Designing a nanobody against a DUF2147 protein

The target is a DUF2147 domain-containing protein from Alphaproteobacteria. Its site spans several strands, glycine-rich loops and a helical patch.

Target sequence: MLRTIAAAAAFSCVAVAAQASELDGLWTTPTDGGVVEIFDCGGGVCARVVDAGPLRGQPGLTDIRNKDHALRGRPLKGLLVLQGFRGGPKTWAGGKAYDPATGDAAQTATLTLVSGQVLHVKGCVGPFCRTQVWRRKADAAL

Starting nanobody: EVQLVESGGGLVQAGGSLRLSCVASGITLGDYATAWYRQPPGNERDWVAQIYGSTTSYADSVKGRFTVSRDNAKNTLYLQMNSLEPEDTATYYCWDDGHQIWGQGTLVTVSS

Here is the predicted structure of the unmutated complex.
Amino acid sequence: MLRTIAAAAAFSCVAVAAQASELDGLWTTPTDGGVVEIFDCGGGVCARVVDAGPLRGQPGLTDIRNKDHALRGRPLKGLLVLQGFRGGPKTWAGGKAYDPATGDAAQTATLTLVSGQVLHVKGCVGPFCRTQVWRRKADAAL
Amino acid sequence: EVQLVESGGGLVQAGGSLRLSCVASGITLGDYATAWYRQPPGNERDWVAQIYGSTTSYADSVKGRFTVSRDNAKNTLYLQMNSLEPEDTATYYCWDDGHQIWGQGTLVTVSS
């Protein structure tokens, strides 16, 4: 009688869940009816285009205002407008910001959560800075 | 010396497969979106595929045939191309969005 005990090695996949940031979710932007989604992208904070006024009726629109002609074919829907921001719970920095409405990319950028509903997105090129105010979409109504 | 170097291009018959590689040096891939573009002869450069974090996306013309992946340990972006068609003939370029750099390109020719 051959007694064989096959030990099944259970593969334990310990998934290290990324910490959800306070920024996660949908936000309206001041430009062209813009809606972006903020999400965790590999331990940092990212944002992608979900909607914009020009996308209604033309969902296949591309990044046509990009100053690099070779990038203009990339789709606008899903385009990353924020990448690689780290920090919190109030201020995130060290990331990249891009505005497809103007084709402008910031050299430095800072995200400041002013309240649970209001985010300041500050982008700078040298000493010249601009701030966009993004509002949380789910709470845009009273 | 920041650069992206593509390889793996060549001549292949329709229906065949190729795997392209893009090796990064002077930067670390994985912090930002990285992408493949292609430029058919006499045409503009077109977006093909992108990866950021665990998320991938594809142009409609390649969806289901091409797969983008990244090996962070090797600092390398891949494009697996299956069921190749003559319309896939192009120079393929690697792009890193965070560092705003292009590779030199690798030529893929698909013959009928």

All structures and binding effects here come from a prediction model, and none is measured in the lab. Numbering is sequential along each chain, with no antibody scheme.

At the start, binder Y37, R45, W95 and W102 cover target A70 and L71, while binder W47 rests on target R74 and P75. The binder's CDR1 (Y32, A33), CDR2 (Y52) and CDR3 (D97) meet the surface around target L80 and Q83. Each candidate makes swaps in the parent, meaning the best binder so far.

1. Benchmarked against the parent, Y52F with D97G ranks far lower for predicted binding. Phenylalanine lacks the hydroxyl available for Y52's hydrogen bond to target R48. Glycine removes the carboxylate that pairs with target R74 and hydrogen-bonds to Q83. The model finds no reliable pose, and the two losses can't be separated.

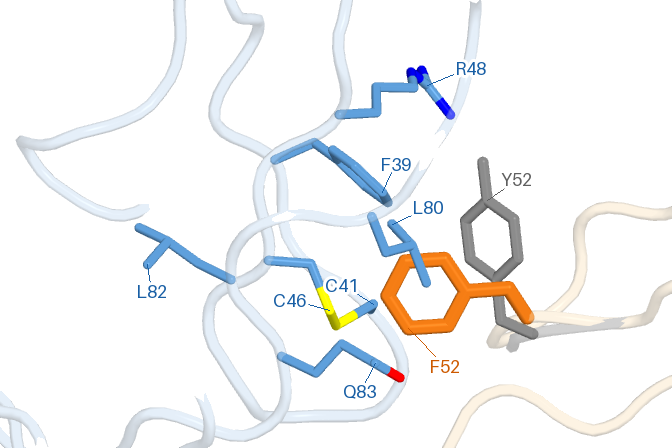
Y52F overlaid on the parent's pose, with the old side chain gray, the new one orange, and target residues including F39, R48 and L80 blue. Only one of the repeated predictions is pictured each time, with dashes for its possible hydrogen bonds; some don't hold up in repeat predictions, and the text doesn't count them.

2. The binder with D31L and Y52L is a stronger predicted hit than the parent. Position 31 only grazes target R86, before and after. L52 gives up the bond to target R48 but keeps F39 and L80 and adds C41, suggesting that an aliphatic side chain suits this greasy patch. This becomes the parent.

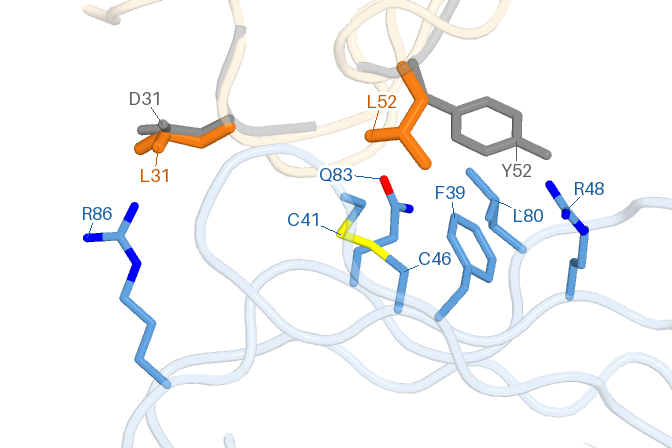
Y52L and D31L, with target F39, C41, L80 and R86.

3. With L31Y and A33V, interaction is expected to be strongly disfavoured. Neither new residue holds a contact, the backbone hydrogen bond from binder A33 to target Q83 disappears, and binder L52 leaves target F39. Extra bulk may keep CDR1 from approaching closely.

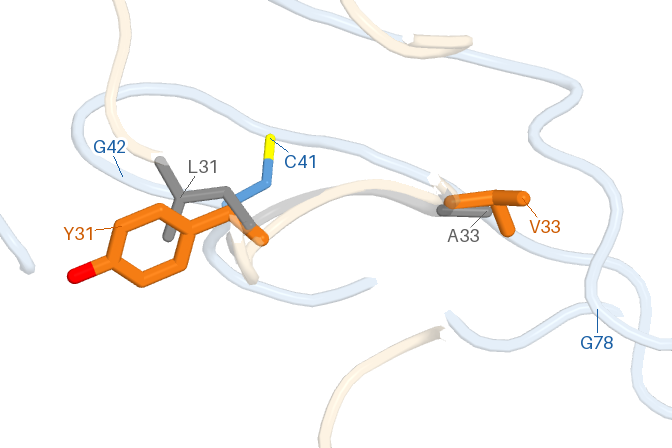
A33V and L31Y near target C41, G42 and G78, with the parent overlaid on the new pose.

4. Here L31D with G98L sharply lowers predicted binding. Position 31 loses its faint contact with target R86, while L98 merely brushes target K96, as glycine does. These small contact changes don't explain the drop.

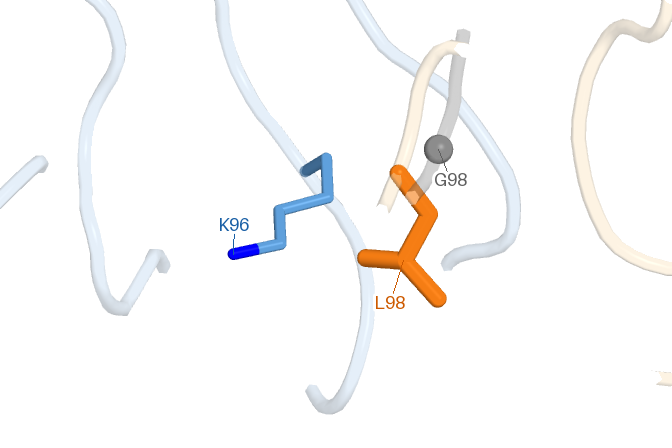
G98L beside target K96.

5. Against the parent, D97E with G98A ranks far lower for computed binding. E97 keeps the salt bridge to target R74 and touches L80, but loses the hydrogen bond to Q83. A98 only skims target L80 and Q83, and binder L52 loses target F39. Keeping the charge is apparently not enough, perhaps because reach or loop shape also matters.

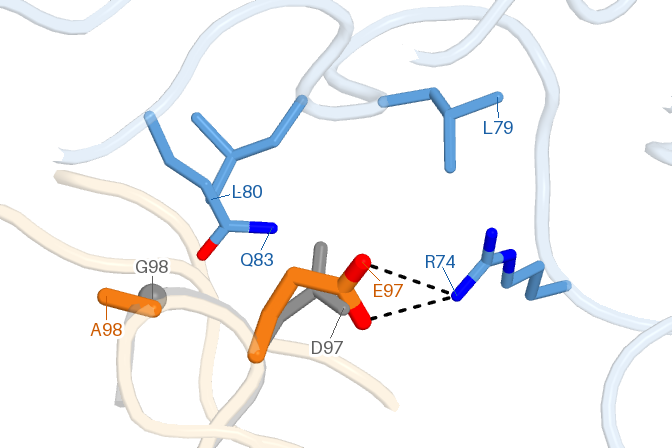
D97E and G98A near target R74, L80 and Q83, with the parent overlaid on the new pose.

6. The binder with Y32F and L52Y is a weaker predicted hit. F32 keeps tyrosine's packing on target Q83 and K96. Y52 trades target F39 for C46, Q83 and a hydrogen bond to the G84 backbone. Nothing there clearly explains the loss, though it agrees with candidate 2 in pointing to leucine over tyrosine.

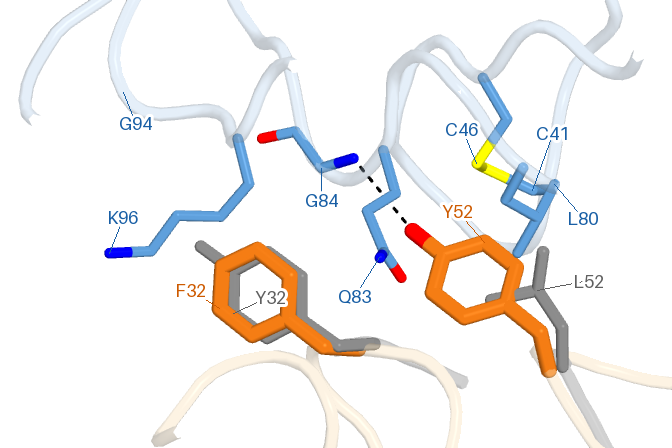
L52Y and Y32F, with target C46, Q83, G84 and K96.

7. With Q50T and D97N, interaction is predicted to be heavily disfavoured. Binder Q50 hardly reaches target L80, whereas D97 engages target R74 and Q83. That makes neutralizing the aspartate the likelier cause, but there is no trustworthy pose to check.

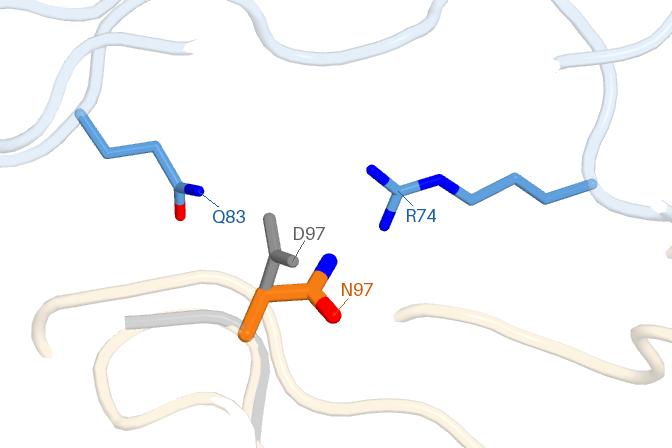
D97N overlaid on the parent's pose, beside target R74 and Q83.

8. Here L52G with G98S lowers modelled binding. Glycine has no side chain to cover target F39, C41 and L80, serine finds no lasting partner, and the nanobody docks differently. Position 52 plausibly serves as a hydrophobic anchor.

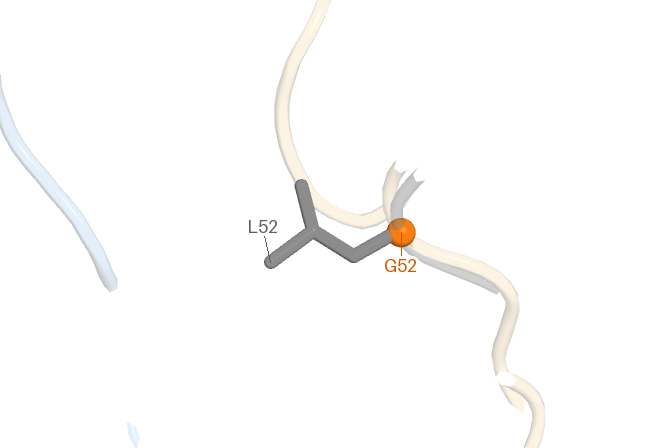
L52G with the parent overlaid on the new pose and no target residue near enough to draw.

9. Benchmarked against the parent, still candidate 2, L31D with L52I ranks higher for predicted binding. D31 now forms a salt bridge with target R86. I52, which branches closer to the backbone than leucine, keeps target C41 and L80 and adds C46 and Q83, while binder T55 takes over target F39. Binder D97 loses its salt bridge to target R74, so that pairing looks dispensable. This new parent differs from the start only by Y52I, which isolates isoleucine's advantage over tyrosine.

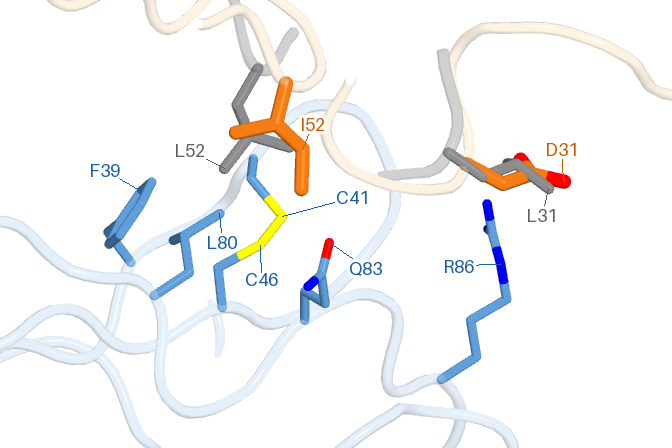
L52I and L31D, with target C41, C46, L80, Q83 and R86.

10. The binder with D31G and Y32W is a weaker computed hit. Glycine forfeits the salt bridge to target R86. Tryptophan keeps target Q83 and K96 and adds G95, but loses the hydrogen bond that this parent's Y32 makes to the target G94 backbone. The larger ring seemingly can't repay those polar losses.

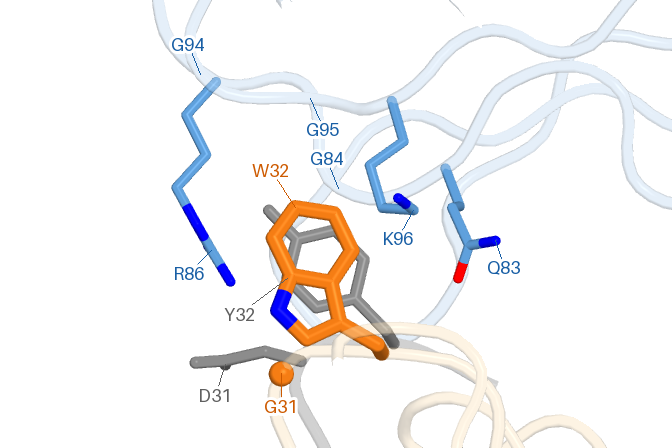
Y32W and D31G, with target R86, G94, G95 and K96.

11. With A33L and G98L, interaction is expected to be strongly disfavoured. L33 exchanges the backbone bond to target Q83 for contact with L80. L98 lies against target Q83 and bonds through its backbone to K96. The pose shifts, bringing binder D31 onto target C41 and G42 and away from R86, while binder Y32 loses target Q83 and G94. The new packing probably comes at the cost of displacing CDR1.

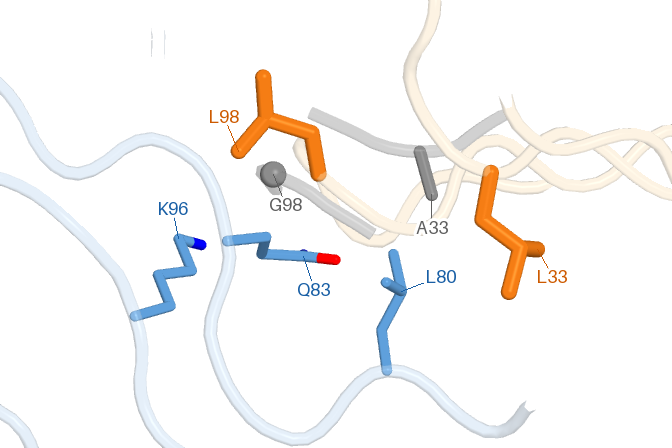
A33L and G98L, with target L80, Q83 and K96.

12. Here D31Q with Y32F raises predicted binding. In place of the salt bridge, Q31 hydrogen-bonds to the backbones of target G84 and G94 and rests against G84 and R86. Glutamine is longer than aspartate and can donate hydrogen bonds, which should suit exposed glycine backbone. F32 drops tyrosine's bond to target G94 and covers Q83, G95 and K96. Binder S54 and T55 also gain hydrogen bonds to the target C41 backbone. Both swaps carry forward, and neither can be credited alone.

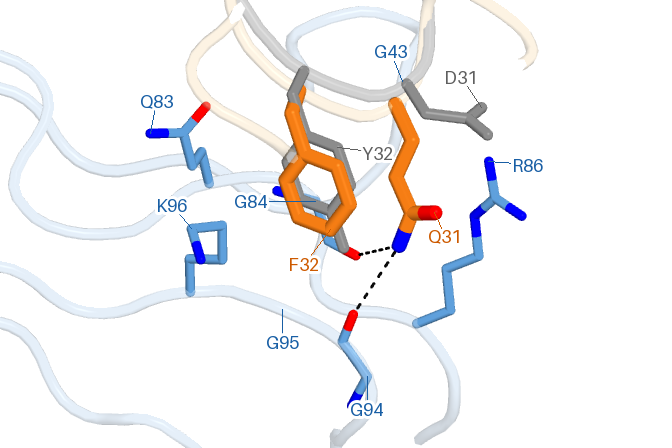
Y32F and D31Q, with target G84, R86, G94, G95 and K96.

13. Against this new parent, G30Q with D97L ranks far lower for predicted binding. Binder G30 scarcely meets target G43, though its flexibility may matter. Leucine cannot reproduce D97's side-chain hydrogen bond to target Q83. With no dependable pose, either explanation stays tentative.

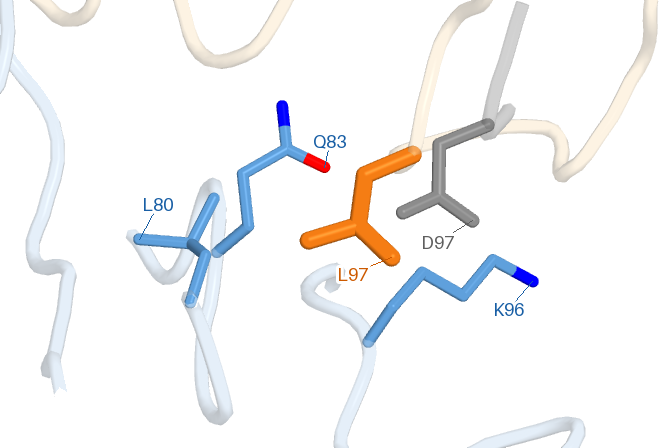
D97L, with target L80, Q83 and K96.

14. The binder with F32M and Q50E is a much weaker predicted hit. Methionine replaces the flat ring on target Q83, G95 and K96 with a flexible chain, and glutamate puts a charge near hydrophobic target L80. Either could hurt, but the model can't place this binder convincingly.

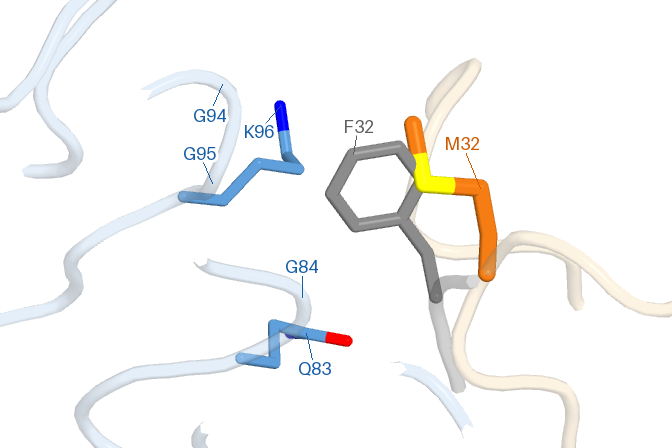
F32M overlaid on the parent's pose, with target Q83, G95 and K96.

15. With I52L and G98R, interaction is predicted to be disfavoured. L52 keeps target C41, C46 and L80 but loses Q83, and R98 only brushes the like-charged target K96. Binder F32 picks up target G84, but Q31 loses its packing there and both backbone bonds, which may account for the decline.

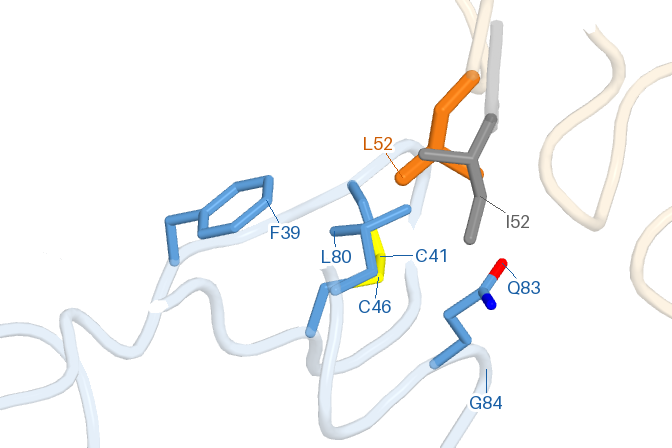
I52L, with target C41, C46, L80 and Q83.

16. Here Q31T with G98V greatly lowers computed binding. Threonine sits on target G43, apparently too short to bridge G84 and G94. Valine makes only glancing contact with target Q83 and K96. The losses spread, as binder F32 leaves target G95 and K96 and binder T55 leaves target F39.

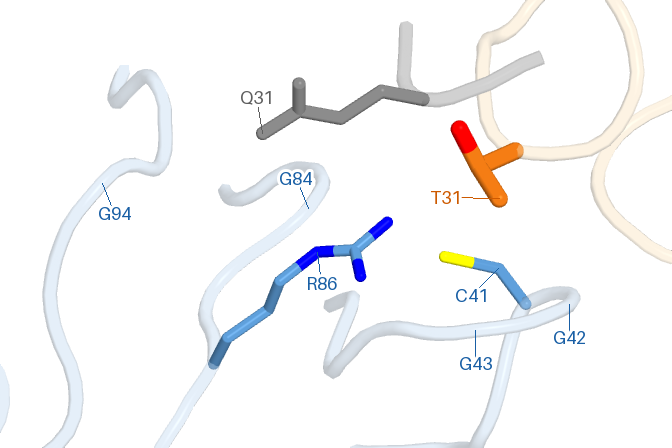
Q31T, with target G43, G84, R86 and G94.

The best design is candidate 12, carrying D31Q, Y32F and Y52I. It ranks far above the start for predicted binding, and its interface is modelled with confidence.

Final sequence: EVQLVESGGGLVQAGGSLRLSCVASGITLGQFATAWYRQPPGNERDWVAQIIGSTTSYADSVKGRFTVSRDNAKNTLYLQMNSLEPEDTATYYCWDDGHQIWGQGTLVTVSS

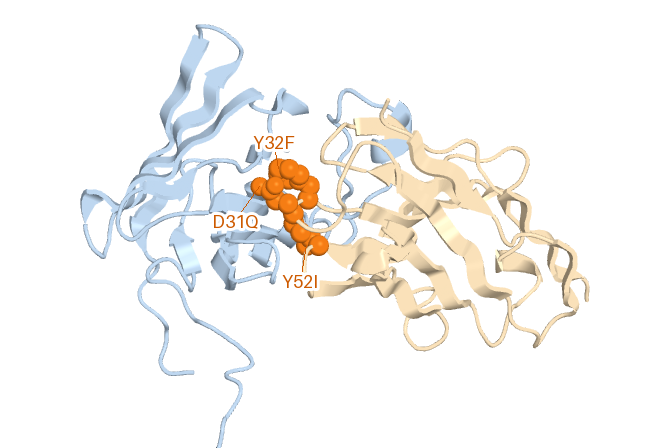
The whole final complex, with the target pale blue, the binder pale orange and the side chains that differ from the start as orange spheres.

So what does this target want? The predictions favour isoleucine at binder position 52, against target C41, C46, L80 and Q83, with binder S54 and T55 bonding to the C41 backbone. In CDR1 they favour glutamine at 31, reaching the backbones of target G84 and G94, paired with phenylalanine at 32. They also favour keeping the small A33 and the short, acidic D97, both hydrogen-bonded to target Q83. The binder's largely aromatic contacts with target A70, L71, R74 and P75 are present in both the starting and final designs, though no swap tests them.

The predictions argue against bulk at binder position 33, glycine or tyrosine at 52, and replacing Q50, D97 or G98. Every candidate that changes G98 does worse even though it hardly contacts the target, so the loop may need glycine's backbone freedom. Because the swaps come in pairs, most of these cautions are inferred from patterns across candidates.